User: An arginine sits amid the hydrophobic side chains of this site on a sigma-70 family RNA polymerase sigma factor from Faecalibacterium. How does a 63-residue minibinder meet it?

Target sequence: MKQTNERLCALAQKGDAAALDSLIDNNKSFIGKVANDLFRSMNLAQSGLNLDTDDLKQAGNLGLWKAVTKFDAARGMKFLTYAAPAIRNAMMDMVRDAFTAFEQRMVTEDKDGICYQRVSLDDVLPGEE

Starting binder: MSKKARKLIADYEEAKIKYAYFMKNVDFEAYGVLDEEDKEQAKQVSLDFKLEAKEAMLKELAQ

In silico complex, binder last:
Amino acid sequence: MKQTNERLCALAQKGDAAALDSLIDNNKSFIGKVANDLFRSMNLAQSGLNLDTDDLKQAGNLGLWKAVTKFDAARGMKFLTYAAPAIRNAMMDMVRDAFTAFEQRMVTEDKDGICYQRVSLDDVLPGEE
Amino acid sequence: MSKKARKLIADYEEAKIKYAYFMKNVDFEAYGVLDEEDKEQAKQVSLDFKLEAKEAMLKELAQ
């Protein structure tokens, strides 16, 4: 019988590495879907940031691990409900870091007449206050 | 202003963007595994992340 996310999370919190691996495996489809949605919605294929969906999935695994460290099952919330924003936030952090590195390279190469497209989080979230 | 204060201000600005993005996209296909009650809980979790960043910023600025 496949163990629940909540049971695996509790074991992983106690240092059970196999439980953490199983928890990641249980949620890899969800992480993949979030990565695909973000990749499309931020137009990353045309951004020049040299990111792909595998990069975002890797960031999502980090977000899931961070959620494991803070999840409190006593509150009655499902693990994935708690982890979902953490997973996406980790992917957005990777995009922001790539954008920062791209801006640094763009300043250097602008002297040679090379122009790069940039991705701004503000451009992805129009009307944000 | 200190480097710590600047970082926490930047962190809060990022948290506002992350929250707004989550709220716009919570109905995407990936979240179809969550029922409406669970989606409302996830929205609250995303808001709590933003408020934590705000609180950390305000605590630093009050010193």

Reply: That is the target's Arg88, which the binder meets with Tyr21 from its first helix and Tyr31 from its loop. The binder's second helix covers the target's Met77, Tyr82 and Pro85. All structures and binding outcomes here are computed, and none has been measured.

User: What does K18L/F22Y do?

Reply: Predicted binding is far weaker. In the first helix, binder Lys18 lies against the target's Asn89 and Met92 and forms a salt bridge with its Asp93, while binder Phe22 rests on target Pro85. The variant cannot be placed reliably, and neither swap can be blamed alone.

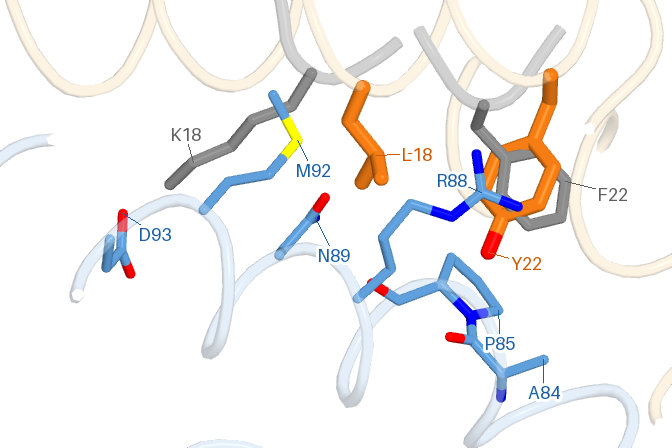
K18L/F22Y laid onto the earlier pose near target Pro85, Asn89 and Asp93, with old side chains gray, new ones orange and target residues blue. The close-ups each come from a single predicted structure, whose polar contacts are dashed; the discussion ignores those that don't recur across predictions.

User: And K18H alone?

Reply: Computed binding goes down. Histidine still touches target Asn89 and Met92, but the salt bridge to Asp93 becomes a hydrogen bond. The binder's Tyr21 and Tyr31 also lose their hydrogen bonds to the target, so the cost may extend beyond the swapped position.

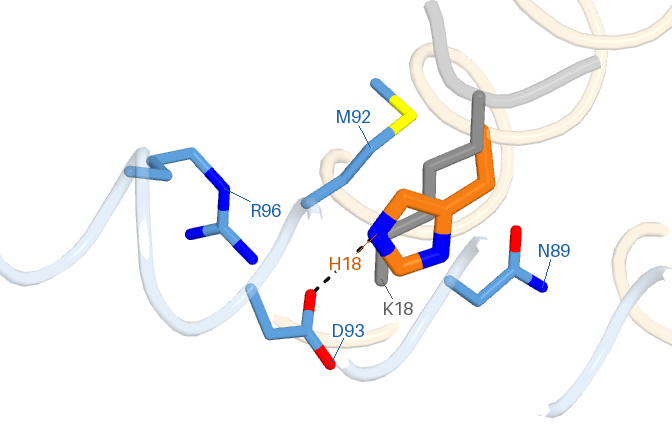
K18H beside target Asn89, Met92 and Asp93.

User: What about Y21D?

Reply: Predicted binding is far stronger, and this becomes the working design. Binder Tyr21 touched the target's Leu38, Arg88, Met92 and Leu125 and hydrogen-bonded to its Ser41. Aspartate keeps only Arg88 and Met92, but forms a salt bridge with the arginine, which binder Asn25 now touches too. Pairing that positive charge seems worth more than the ring's broad coverage.

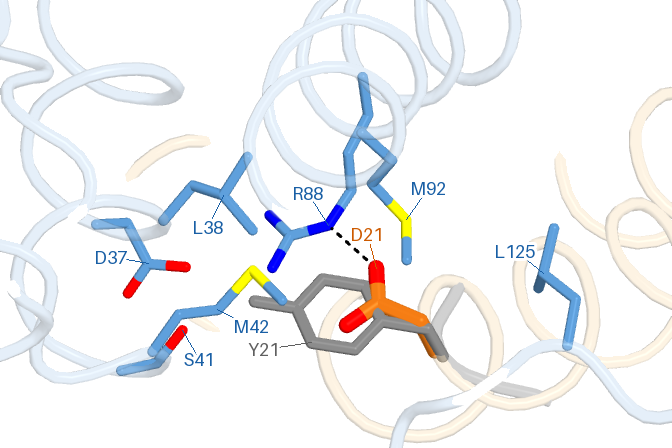
Y21D among target Leu38, Ser41, Arg88 and Met92.

User: How does D38W/Q41N compare with that?

Reply: It is expected to be a much weaker binder. In the second helix, Asp38 pairs with target Lys78 and touches Thr81, while binder Gln41 lies on target Met77. Losing the charge, adding bulk or shortening the amide's reach could each matter, but there is no dependable pose to tell them apart.

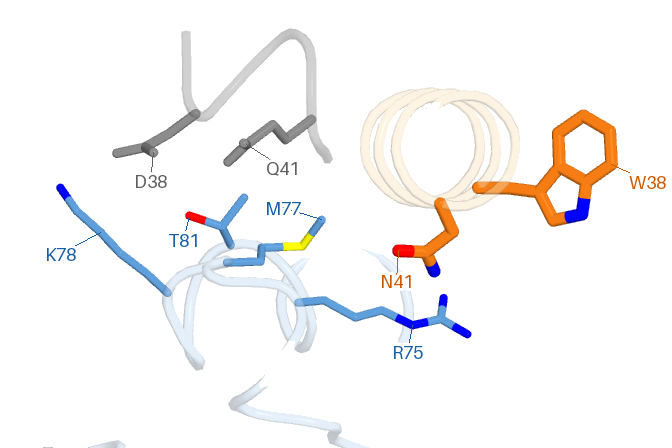
D38W/Q41N overlaid on the earlier pose near target Met77, Lys78 and Thr81.

User: What happens with Y31M in the loop?

Reply: The swap is expected to hurt. Methionine keeps the tyrosine's contacts with target Phe30 and Val34, but loses Ala84 and the hydrogen bond to Arg88. Binder Asp21 also stops packing against that arginine, which suggests this design relies on the tyrosine to help hold it.

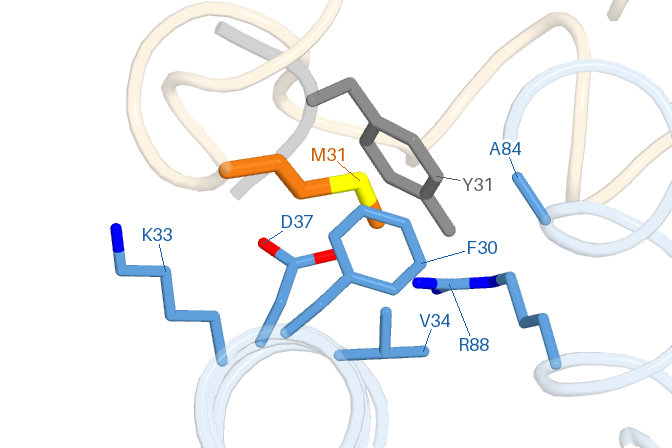
Y31M with target Phe30, Val34, Ala84 and Arg88.

User: And E14D/F28R?

Reply: Computed binding drops sharply. Binder Glu14, in the first helix, touches target Arg96 but lies near the like-charged Asp93, and the binder's loop residue Phe28 only grazes target Asp37. The variant keeps a shorter acid and adds a positive charge. Its placement is uncertain, so the cause stays unresolved.

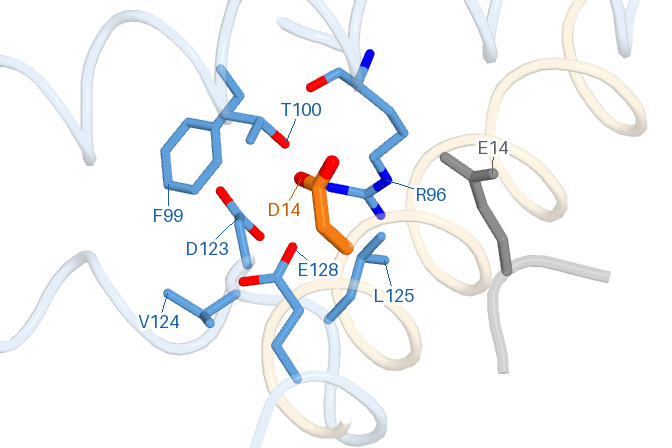
E14D laid onto the earlier pose near target Arg96 and Leu125.

User: What about E14F at the same position?

Reply: Computed binding goes up, so E14F joins Y21D in the working design. The ring lies against target Met92 and Arg96, and the acid near Asp93 is gone. Target Arg96 also gains a salt bridge from binder Asp11 and a hydrogen bond from the backbone of binder Ala10. Less repulsion and better packing probably both contribute.

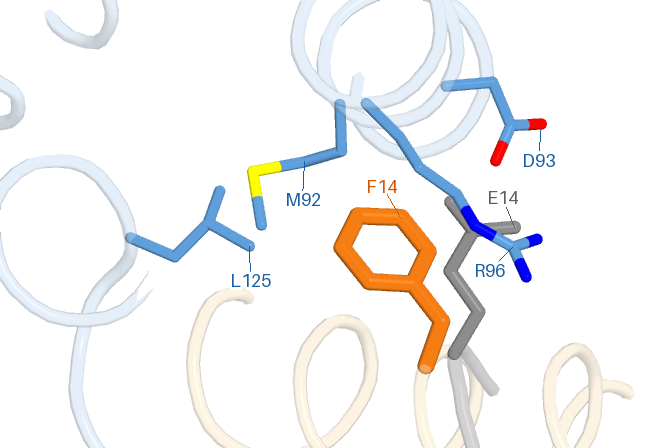
E14F beside target Met92, Asp93 and Arg96.

User: How does V45W fare?

Reply: Predicted binding is weaker. Valine, in the second helix, fits against the target's Met77, Tyr82 and Pro85. Tryptophan reaches Arg75 and Thr81 but leaves Pro85, and binder Gln41 loses target Met77. The larger side chain seems to disturb a close fit.

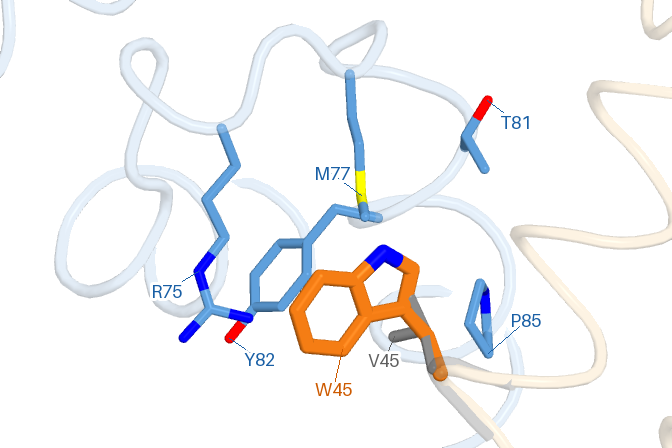
V45W among target Arg75, Met77, Tyr82 and Pro85.

User: What does the charge reversal E52R do?

Reply: Computed binding stays about the same. Binder Glu52, in the second helix, forms a salt bridge with target Lys70, whereas arginine merely brushes target Tyr82. That bridge appears dispensable, though the working design keeps the glutamate.

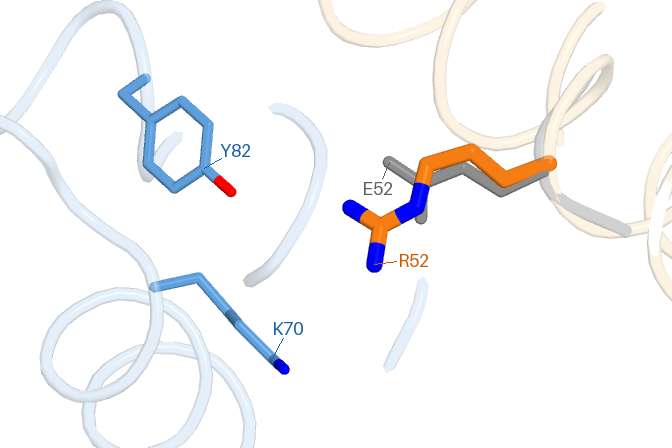
E52R near target Lys70 and Tyr82.

User: And A42Y?

Reply: It is expected to hurt badly. This second-helix alanine only skims the target's Thr81 and Pro85. Tyrosine presses on both and on Ala84, but binder Asn25 loses target Arg88 and binder Phe28 loses target Asp37. The ring may act as a wedge, gaining local contact while loosening the interface elsewhere.

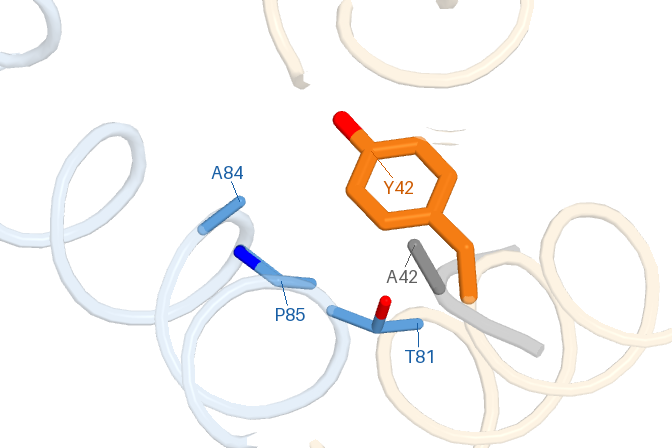
A42Y facing target Thr81, Ala84 and Pro85.

User: What about K24N/V45W?

Reply: Predicted binding is far weaker. Tryptophan again misses target Pro85, and the binder's Phe22 and Asn25 come away from target Arg88. The drop exceeds that of V45W alone, suggesting an added cost from K24N in this pairing. Neither residue at that first-helix position touches the target steadily, so direct contacts do not explain it.

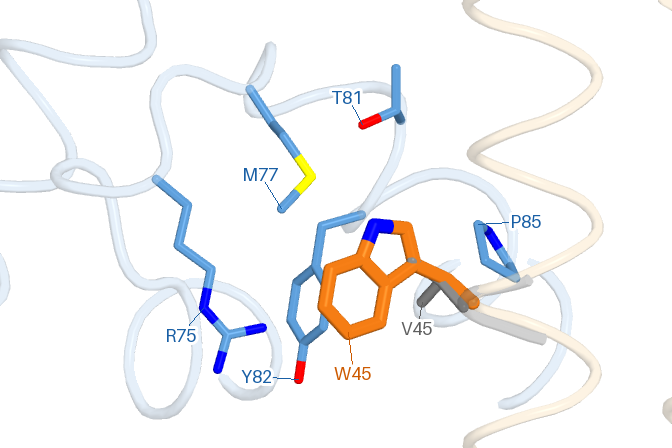
V45W with target Met77, Tyr82 and Pro85.

User: How does D35S compare?

Reply: Predicted binding is essentially unchanged, and the swap is not kept. The loop aspartate hardly reaches target Lys78 and serine makes no lasting contact, so there seems little to lose.

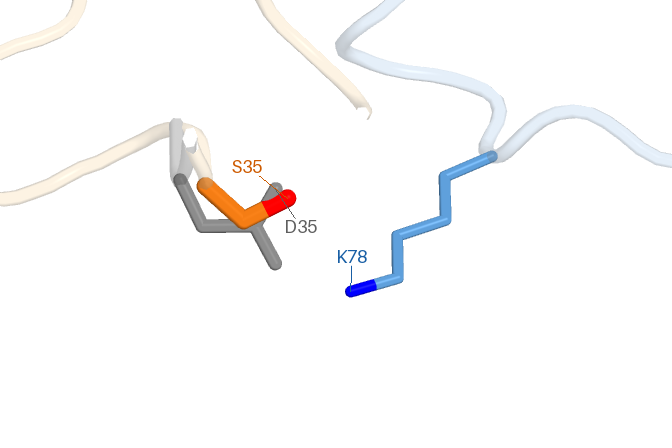
D35S near target Lys78.

User: And its neighbor, L34F?

Reply: Computed binding holds level, so leucine stays. It touches only target Thr81, while phenylalanine adds Phe30, Leu80 and Ala84. Shifts elsewhere may offset that packing: binder Asn25 leaves target Arg88, and binder Asp27 gains a backbone hydrogen bond to target Asp37 but brings the two acids close.

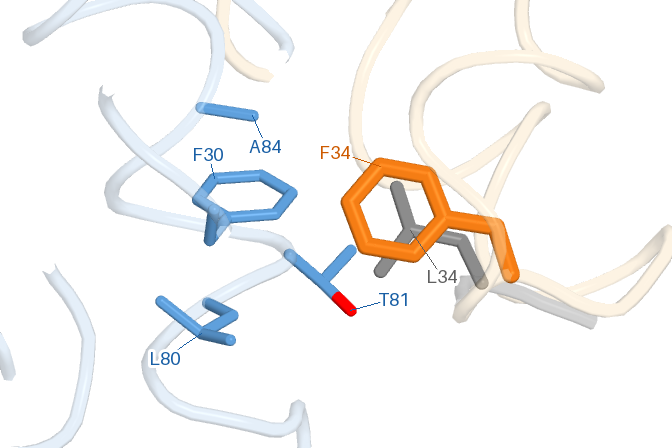
L34F among target Phe30, Leu80, Thr81 and Ala84.

User: What does N25H/F28S do?

Reply: This variant is expected to be a stronger binder and becomes the working design. In the first helix, His25 keeps the asparagine's contact with target Arg88, adds a hydrogen bond to it and reaches target Ser41. In the loop, Ser28 hydrogen-bonds to target Asp37, where phenylalanine only leaned. Both plausibly suit their polar partners, but their contributions cannot be separated.

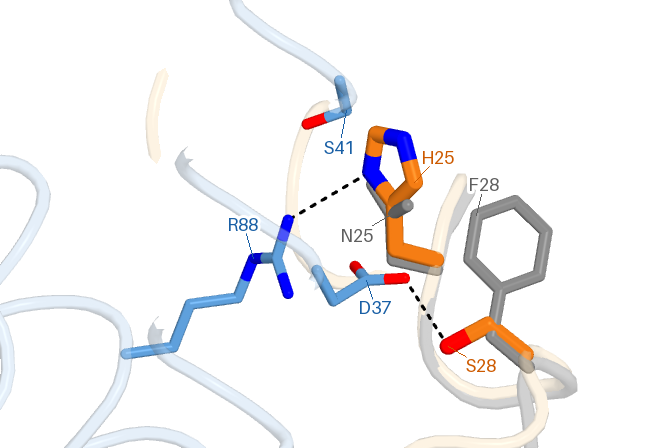
N25H/F28S with target Asp37, Ser41 and Arg88.

User: How does K18Q fare on that design?

Reply: Predicted binding is about equal, and lysine stays. Glutamine keeps the packing against target Asn89 and Met92, replacing the salt bridge with hydrogen bonds to Asp93 and the Asn89 backbone. A positive charge thus seems optional. A flexible polar chain may fit better than histidine's ring, although K18H was made in a different background.

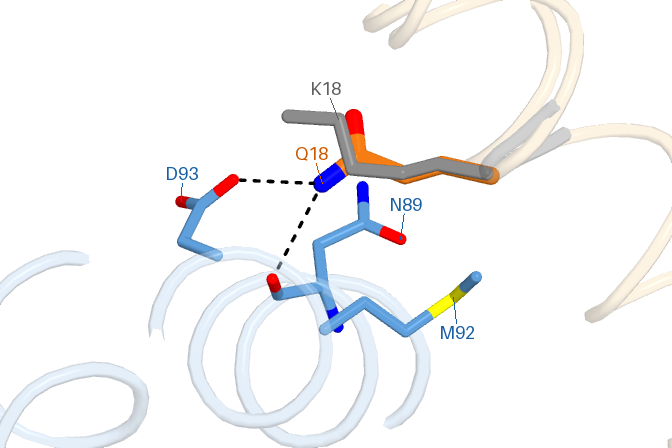
K18Q beside target Asn89, Met92 and Asp93.

User: And Y31M in this background?

Reply: Computed binding hardly moves this time, and the working design keeps tyrosine. Methionine retains target Phe30 but gives up Val34, Ala84 and the Arg88 hydrogen bond, while binder Ser28 loses its bond to target Asp37. Perhaps binder His25, now also bonding to the arginine, makes the tyrosine less necessary.

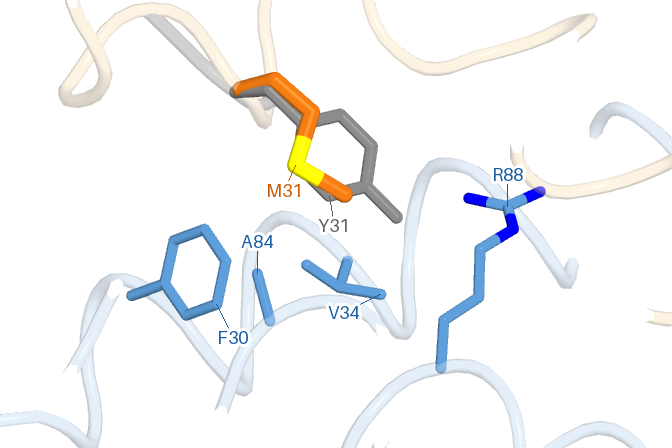
Y31M near target Phe30, Val34 and Arg88.

User: Which design ranks highest overall?

Reply: The one carrying E14F/Y21D/N25H/F28S. Its predicted binding is far stronger than the starting binder's, and its interface is modelled with confidence.

Final sequence: MSKKARKLIADYEFAKIKYADFMKHVDSEAYGVLDEEDKEQAKQVSLDFKLEAKEAMLKELAQ

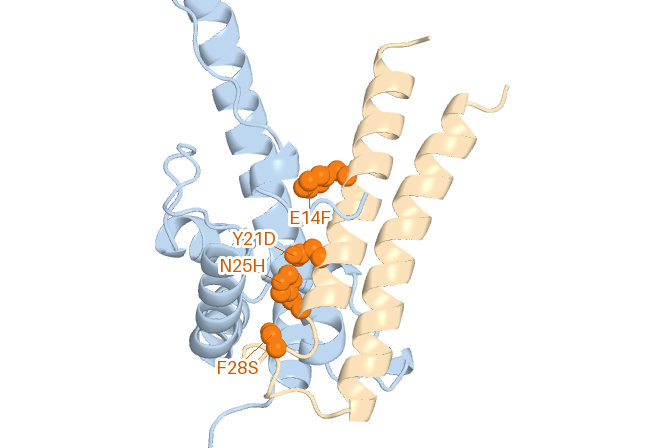
The whole final complex, with the target pale blue, the binder pale orange and the E14F/Y21D/N25H/F28S side chains as orange spheres.

User: What does this target want from a binder?

Reply: The predictions favor polar partners around target Arg88, above all an acid at binder position 21, supported by hydrogen bonding from His25 or Tyr31. They favor His25 together with a small polar residue at 28 facing target Asp37. At binder position 14 they prefer an aromatic ring against target Met92 and Arg96, and at 18 a flexible lysine or glutamine that reaches target Asp93.

The binder's Phe22, Val45 and Phe49 cover the patch around target Pro85, where the predictions favor keeping binder positions 42 and 45 small. The binder's Asp38 and Gln41 are also worth retaining, though the evidence concerns only the pair, while positions 34, 35 and 52 tolerate the swaps tried. The things to avoid are an acid beside target Asp93 and bulky rings where the second helix already fits closely, since extra contact there comes with weaker predicted binding.